Side-chain changes in a minibinder against a Flavobacterium TonB C-terminal domain-containing protein

A site built from a beta strand and a neighboring helix poses a mixed chemical problem. Backbone groups need hydrogen-bond partners, nonpolar side chains favor shelter from water, and charged groups are costly to bury. The target here, a TonB C-terminal domain-containing protein from Flavobacterium, presents such a site to a 78-residue minibinder. Nothing here is measured in an assay; the structures and all effects on binding are computed.

Target sequence: MKKIILFFLLAFTTNSYCQELINDDTIYKLSEVEAKPDFEGGVEKLYKFVASNFLAPEKSGLKGKVIIEFIVEKDGSLTNMKITQDIGYGSAEAVLRVFQKSPKWNPGKKSGQIVRTLFVFPITINNVE

Starting binder sequence: SVYAFLFLEVPPDSSKLSPLQETYLYILMNLEIAKARVEREREAAGGKGDEEYKRRLEFIKRKIEELKRIYEELKAQQ

Predicted structure:
């Protein structure tokens, strides 16, 4: 009885330790993955999605770059959205609203495993009056 | 002027887009932005000027179709 219980406890803890190693929470850069995360349907669909959902700021002559970063999770959801460069006039909010509406992406892969990937998306605004 | 042009730059993945594909996506993006704007204006208009909005939308849709046809022809010549 005691030896059998000890054996199952050892097996259970060993299995849990292996699961922790397999469930690595590392966030990889795009340069570090072999299969990049991508928008379902490819880059054409991504461009259409952004174009259809982007409400440009109502500021005449506004020019500049807005940069959003986010994590593409293993399930394809986008998390930890962050604006790292903004030009004001509501531009950050406009960009955030687009990606908050995003469907799930195809996740990145490294060494045959689905991984978390940091994605960087620059948007250049040139509001011609 | 109520027209705005947006240039959306997407960082390329490690697979480089060809110059042909980049040009196609750039033009397509601007046409899709124009289409979405007209659609929103049409919705806000509540039926007023609906024939004008329909003509503008048809024109943009035809340009998108023409763009895709030309792109496929040029791509097939590679």
């Amino acid at each position: 009885m005691k030896k059998i219980i000890l054996f199952f406890l050892l097996a259970f803890t060993t299995n849990s330790y292996c699961q922790e190693l397999i469930n690595d929470d590392t966030i990889y850069k795009l340069s570090e993955v072999e299969a990049k995360p991508d928008f379902e349907g490819g880059v054409e669909k991504l461009y259409k999605f952004v174009a259809s959902n982007f409400l440009a700021p109502e500021k005449s002559g506004l020019k500049g770059k807005v940069i959003i970063e986010f994590i593409v999770e293993k399930d394809g959801s986008l998390t930890n959205m962050k604006i790292t460069q903004d030009i004001g006039y509501g531009s950050a909010e406009a960009v955030l609203r687009v990606f908050q509406k995003s469907p799930k992406w195809n996740p990145g892969k490294k060494s045959g495993q689905i991984v978390r990937t940091l994605f960087v998306f620059p948007i250049t605004i040139n509001n011609v009056e | 002027s109520v027209y705005a042009f947006l240039f959306l730059e997407v960082p390329p993945d490690s697979s480089k887009l060809s110059p042909l594909q980049e040009t196609y996506l750039y033009i397509l993006m601007n046409l899709e932005i124009a289409k979405a704007r007209v659609e929103r204006e049409r919705e806000a208009a509540g039926g007023k000027g609906d024939e004008e909005y329909k003509r503008r939308l048809e024109f943009i849709k035809r340009k998108i179709e023409e763009l895709k046809r030309i792109y496929e022809e040029l791509k097939a010549q590679q």

Each variant is made from the current lead, initially the starting design, and compared with it.

The first variant changes Val10 to Asp in a binder loop. The starting design has no reliable placement on the target, so the valine's contacts are unknown. There is reason to expect that the mutation makes binding weaker, and it is dropped. The variant cannot be placed reliably either, leaving no contacts to explain the loss.

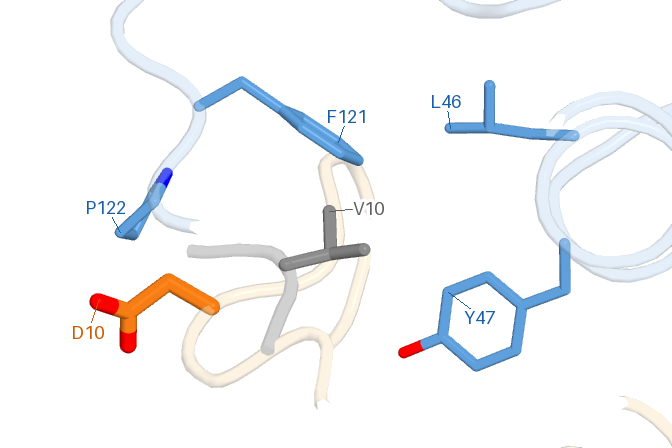
Binder Val10 (gray) to Asp (orange), with target Leu46, Tyr47, Phe121 and Pro122 in blue. Each close-up shows one of several predicted models, with close polar atoms joined by dashes; only those that persist from model to model count as bonds in the text.

Ile33 to Val shortens a side chain in the binder's first helix, whose partners are likewise unknown. Carrying this mutation, the binder forms a predicted interaction that roughly matches that of the current lead. Its position on the target remains uncertain, and Ile33 stays.

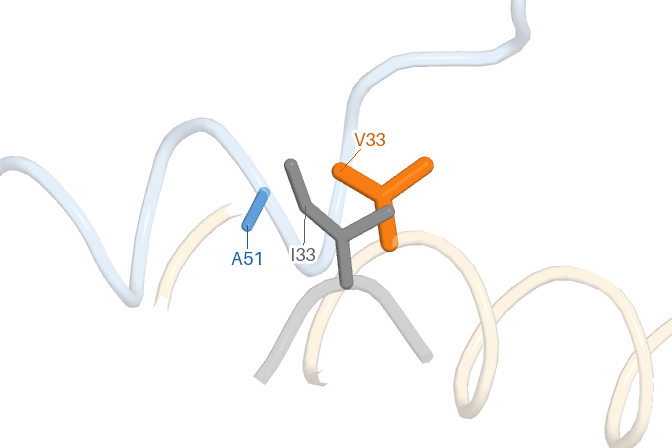
Binder Ile33 to Val, with target Ala51.

Phe7 to Lys replaces an aromatic ring on the binder's strand with a flexible, charged side chain. No contacts can be assigned to the ring. In this variant, the predicted association with the target is stronger, and it becomes the current lead. The binder now takes a defined position, with a hydrogen bond between the backbones of Lys7 and target Thr124. That bond does not use the side chain, so the gain may come from putting a polar group at a water-facing position.

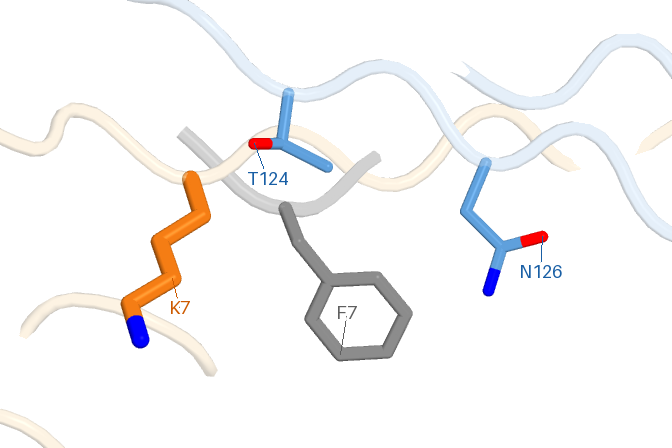
Binder Phe7 to Lys, with target Thr124 and Asn126.

Tyr3 to Trp enlarges a binder strand residue whose backbone hydrogen-bonds to that of target Val128. As far as predicted binding goes, the mutation is neutral, and it is not kept. Tryptophan makes the same bond, suggesting that ring size matters little here. A salt bridge between binder Lys68 and target Glu44 disappears without evident cost.

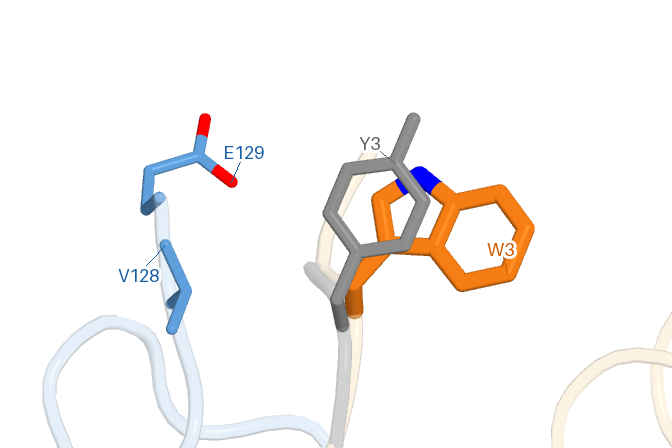
Binder Tyr3 to Trp, with target Val128 and Glu129.

Val2 to Ile adds a carbon to a binder loop residue that rests against target Ser60 and Asn127. With this mutation, the binder is expected to bind about as tightly. Isoleucine meets the same residues, and its extra bulk apparently adds nothing useful. Val2 stays.

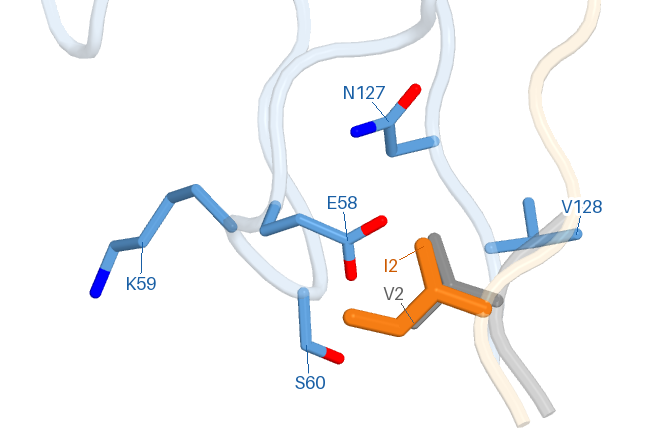
Binder Val2 to Ile, with target Glu58, Lys59, Ser60, Asn127 and Val128.

Tyr3 to His puts a smaller ring at the binder position paired with target Val128. If this mutation is made, binding is likely to be comparable in the model, so Tyr3 remains. The backbone bond again survives. Binder Phe5 gains contact with target Asn126, while binder Tyr24 loses its hydrogen bond and packing with target Glu44, and binder Glu32 leaves target Lys48.

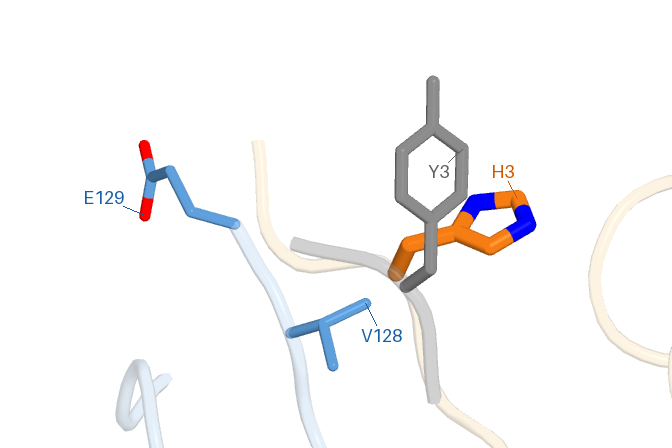
Binder Tyr3 to His, with target Val128 and Glu129.

Lys7 to Leu places a branched hydrocarbon on the binder residue whose backbone pairs with target Thr124. There is reason to expect weaker binding, and Lys7 is retained. The binder no longer has a dependable placement. Leucine shares this behavior with phenylalanine, which suggests that nonpolar side chains suit the position poorly.

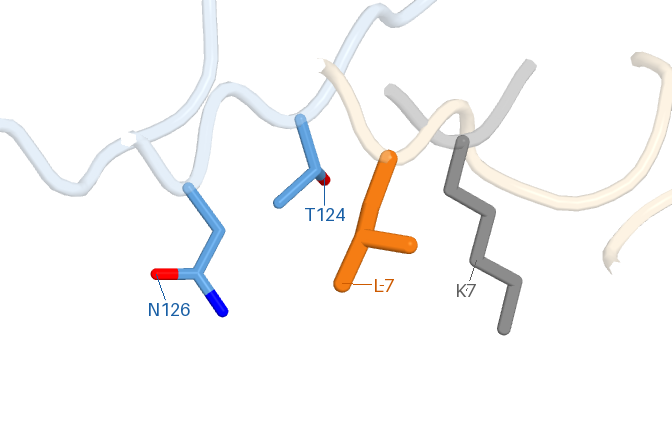
Binder Lys7 to Leu, with target Thr124 and Asn126.

Leu8 to Ile moves a side-chain branch on the binder's strand. The leucine nestles among target Tyr47, Val50, Phe121 and Ile123, and its backbone hydrogen-bonds to Tyr47. Carrying isoleucine, the binder forms a modelled interaction on a par with that of the current lead, which keeps Leu8. The hydrogen bond and the Ile123 contact go, but the remaining nonpolar packing against Tyr47, Val50 and Phe121 appears sufficient.

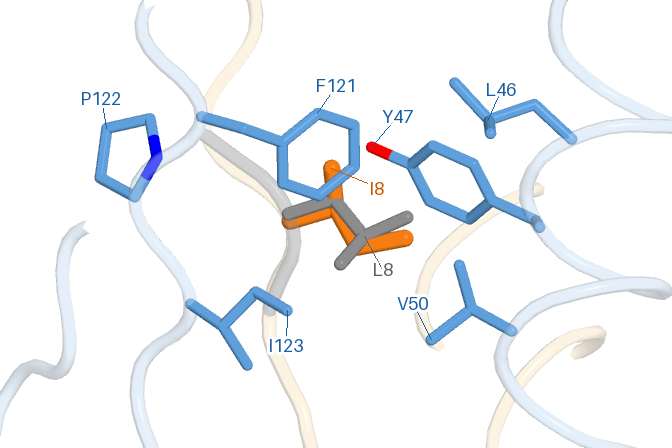
Binder Leu8 to Ile, with target residues including Tyr47, Val50, Phe121 and Ile123.

Tyr26 to Leu removes a ring in the binder's first helix that only grazes target Tyr47. In this variant, the computed association is weaker, and Tyr26 stays. Leucine finds no lasting contact with the target. Binder Phe5 gains target Asn126, but binder Val2, Tyr3 and Lys68 lose their respective links to target Ser60, Val128 and Glu44. These scattered losses suggest that the tyrosine helps hold the binder in shape.

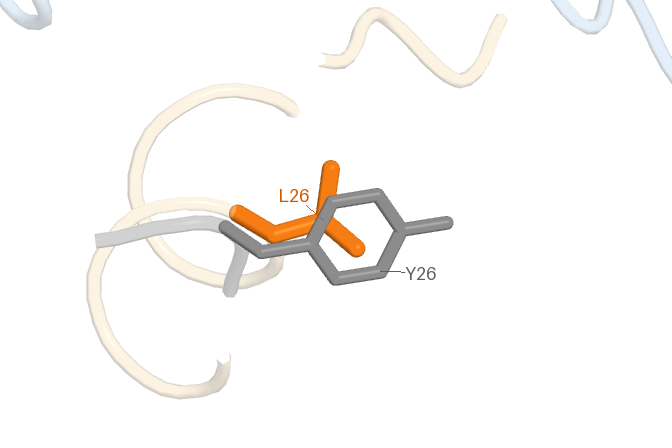
Binder Tyr26 to Leu, with no target residue near enough to show.

Ser1 to His alters the binder's amino terminus, which lightly brushes target Val128 and Glu129. For binding to the target, the mutation is predicted to be neutral and is not carried forward. Histidine touches the same residues just as faintly, as might be expected of a mobile chain end.

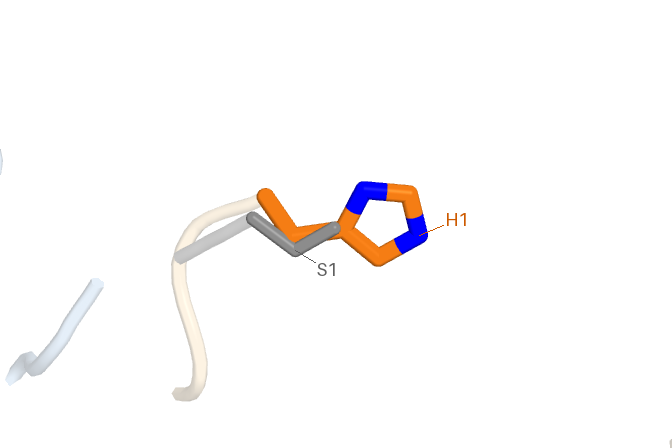
Binder Ser1 to His, with no target residue within drawing range.

Ser14 to Tyr puts a large ring at a binder loop position that has no persistent target contact. With this mutation, the binder is expected to bind more tightly, and the variant becomes the current lead. Tyr14 lies against target Asp38, Trp105 and Phe119, and hydrogen-bonds to Asp38 and the backbone of Phe39. Tyrosine probably spans a gap that serine cannot, supplying both a nonpolar face and a hydroxyl.

Nearby, binder Val10 and Pro11 gain packing against target Tyr47 and Phe119, respectively. Binder helix residues Tyr24, Leu25 and Glu32 lose theirs against target Glu44, Val43 and Lys48, a cost that the loop's gains seem to outweigh.

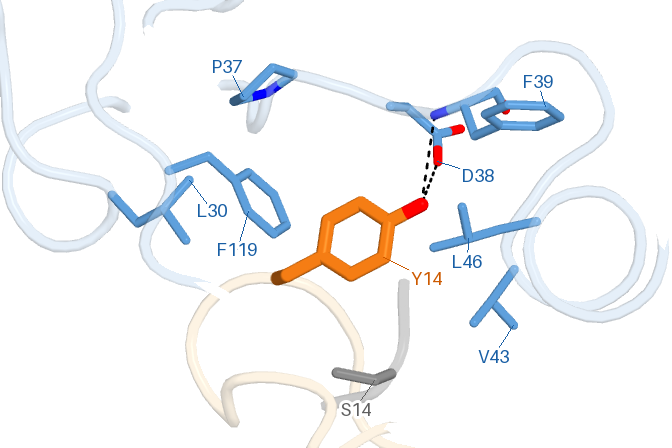
Binder Ser14 to Tyr, with the old binder laid onto the new pose and target residues including Asp38, Phe39 and Phe119.

Lys7 to Gln removes the charge from the binder residue paired with target Thr124. If this mutation is made, predicted binding is comparable, and Lys7 stays. The backbone bond persists. Binder Glu9 gains a salt bridge to target Lys65, binder Tyr24 and Leu25 regain their lost packing, and binder Leu6 loses target Ile123. Taken with phenylalanine and leucine, this suggests that position 7 needs polarity more than positive charge.

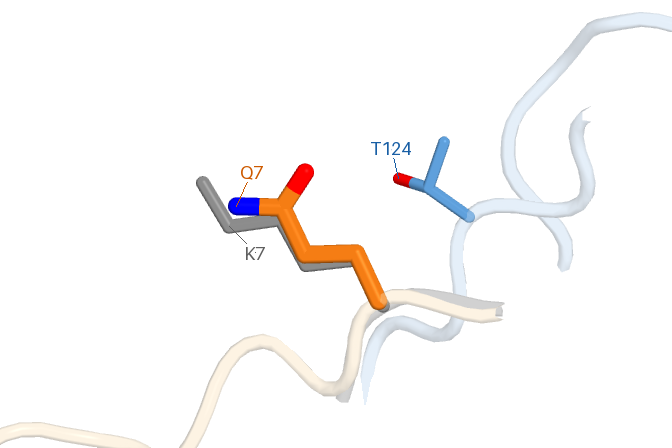
Binder Lys7 to Gln, with target Thr124.

Glu9 to Val changes the binder loop just past the strand. The glutamate sits against target Pro122, shares a backbone hydrogen bond with it, and also hydrogen-bonds to target Thr124. Carrying valine, the binder forms an interaction predicted to be about equal to that of the current lead, so Glu9 remains. Valine keeps both Pro122 interactions, and the lost Thr124 bond seems dispensable. Binder Tyr24, Leu25 and Glu32 recover their packing, which may compensate, while binder Phe5 loses its packing against target Asn126.

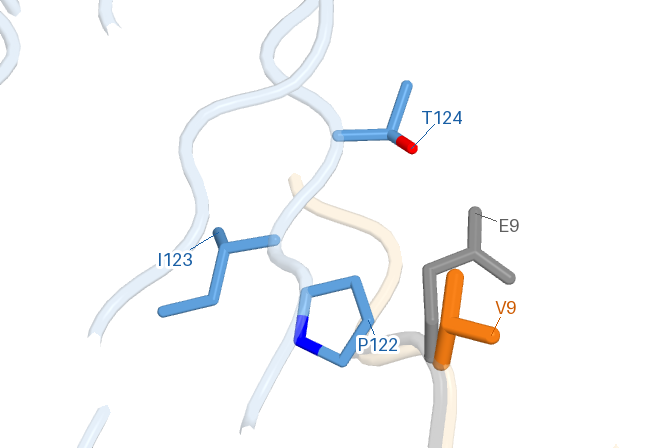
Binder Glu9 to Val, with target Pro122, Ile123 and Thr124.

Ser15 to Val replaces a small polar residue in the binder's loop that scarcely reaches target Val43. In this variant, the predicted association is far stronger, and it becomes the current lead. Val15 packs against Val43, plausibly covering a nonpolar surface that a hydroxyl suits poorly. Binder Tyr24 and Leu25 also settle back against target Glu44 and Val43, although binder Tyr14 loses its bond to the backbone of target Phe39. The size of the gain may reflect loop and helix engaging together.

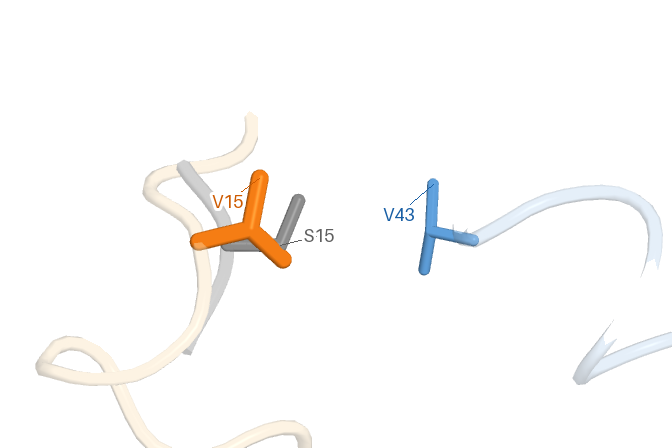
Binder Ser15 to Val, with target Val43.

Glu9 to Pro introduces a ring into the binder's backbone. In the current lead, the glutamate has a salt bridge to target Lys65 alongside its Pro122 and Thr124 contacts. As far as modelled binding goes, the mutation is severely detrimental and is dropped. The binder can no longer be placed with confidence. Unlike glutamate and valine, proline has no amide hydrogen to donate to target Pro122, and its rigidity may also distort the adjoining strand.

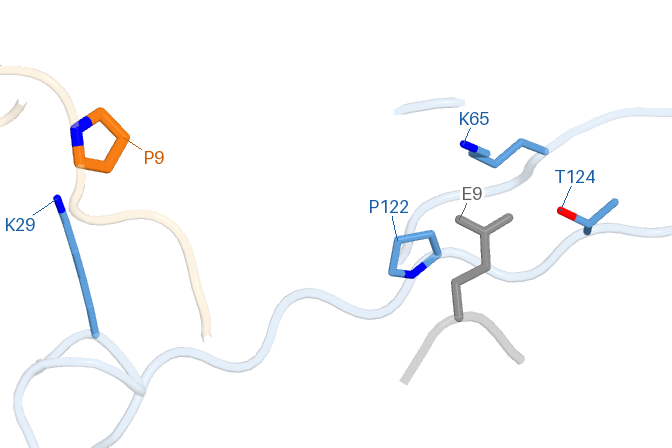
Binder Glu9 to Pro, laid onto the earlier design's pose, with target Lys29, Lys65, Pro122 and Thr124.

Arg37 to Asn shortens and neutralizes a residue in the binder's first helix that has only glancing contact with target Glu58. With this mutation, the binder is expected to bind about as tightly, and Arg37 stays. Asparagine has no stable target partner, suggesting that the opposite charges contribute little at this spot.

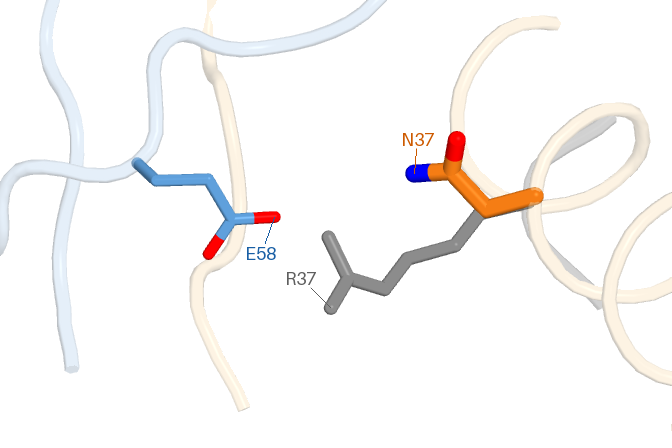
Binder Arg37 to Asn, with target Glu58.

Leu8 to Tyr enlarges the binder side chain lodged among target Tyr47, Val50, Phe121 and Ile123. If this mutation is made, binding is predicted to be much poorer, so Leu8 is kept. Tyrosine retains the backbone bond to Tyr47 and the packing against Tyr47 and Phe121, but loses Val50 and Ile123. Since isoleucine gives up Ile123 without penalty, the likelier causes are the loss of Val50 and the awkward fit of a long, polar-tipped ring.

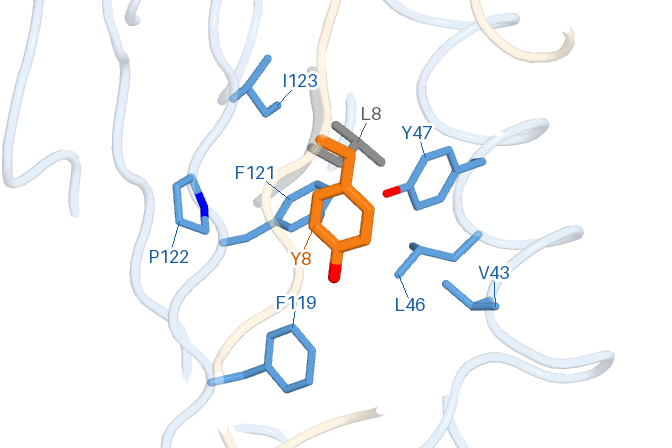
Binder Leu8 to Tyr, with target residues including Val43, Tyr47, Phe121 and Ile123.

Tyr3 to Arg puts a positive charge on the binder residue paired with target Val128. There is reason to expect that this makes binding neither stronger nor weaker, and it is not adopted. Arginine preserves the backbone bond, as tryptophan and histidine do, so the position seems to work mainly through its main chain.

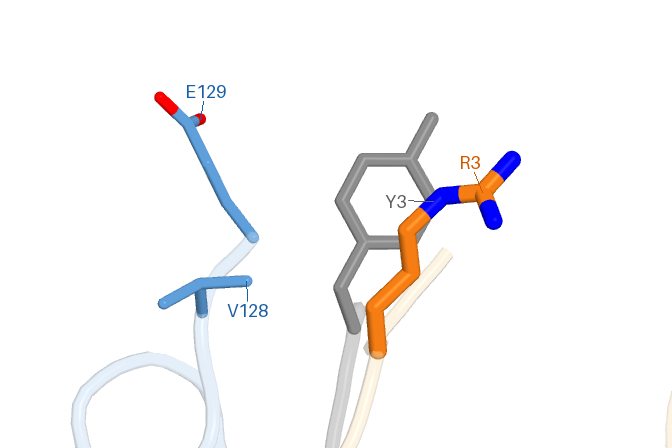
Binder Tyr3 to Arg, with target Val128 and Glu129.

The best design overall carries Phe7 to Lys, Ser14 to Tyr and Ser15 to Val. Its predicted binding is far better than that of the starting design, and its interface is modelled with confidence.

Final binder sequence: SVYAFLKLEVPPDYVKLSPLQETYLYILMNLEIAKARVEREREAAGGKGDEEYKRRLEFIKRKIEELKRIYEELKAQQ

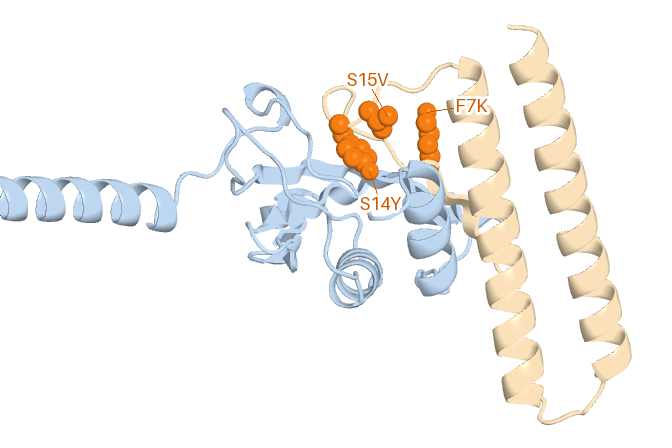
The final complex, with the target pale blue, the binder pale orange and the side chains that differ from the start as orange spheres.

The predictions favor a binder that pairs with the target's strand, using the backbones of binder residues 3, 5, 7 and 9 to bond to target Val128, Asn126, Thr124 and Pro122, respectively. Position 3 accepts varied side chains, position 7 prefers a polar one such as lysine or glutamine, and position 9 accepts glutamate or valine, both of which keep a backbone amide hydrogen. Position 8 calls for an aliphatic residue the size of leucine or isoleucine, reaching target Tyr47, Val50 and Phe121.

Beyond the strand, the predictions favor tyrosine at binder position 14, against target Asp38 and Phe119, and a small nonpolar residue such as valine at 15, against target Val43. In the final model, binder Tyr24, Leu25, Leu28, Met29, Glu32 and Ile33 cover the target helix from Val43 to Ala51, with binder Tyr26 perhaps lending indirect support. The binder changes to avoid are above all tyrosine at 8 and proline at 9, followed by nonpolar residues at 7, leucine at 26 and, on less certain structural grounds, aspartate at 10.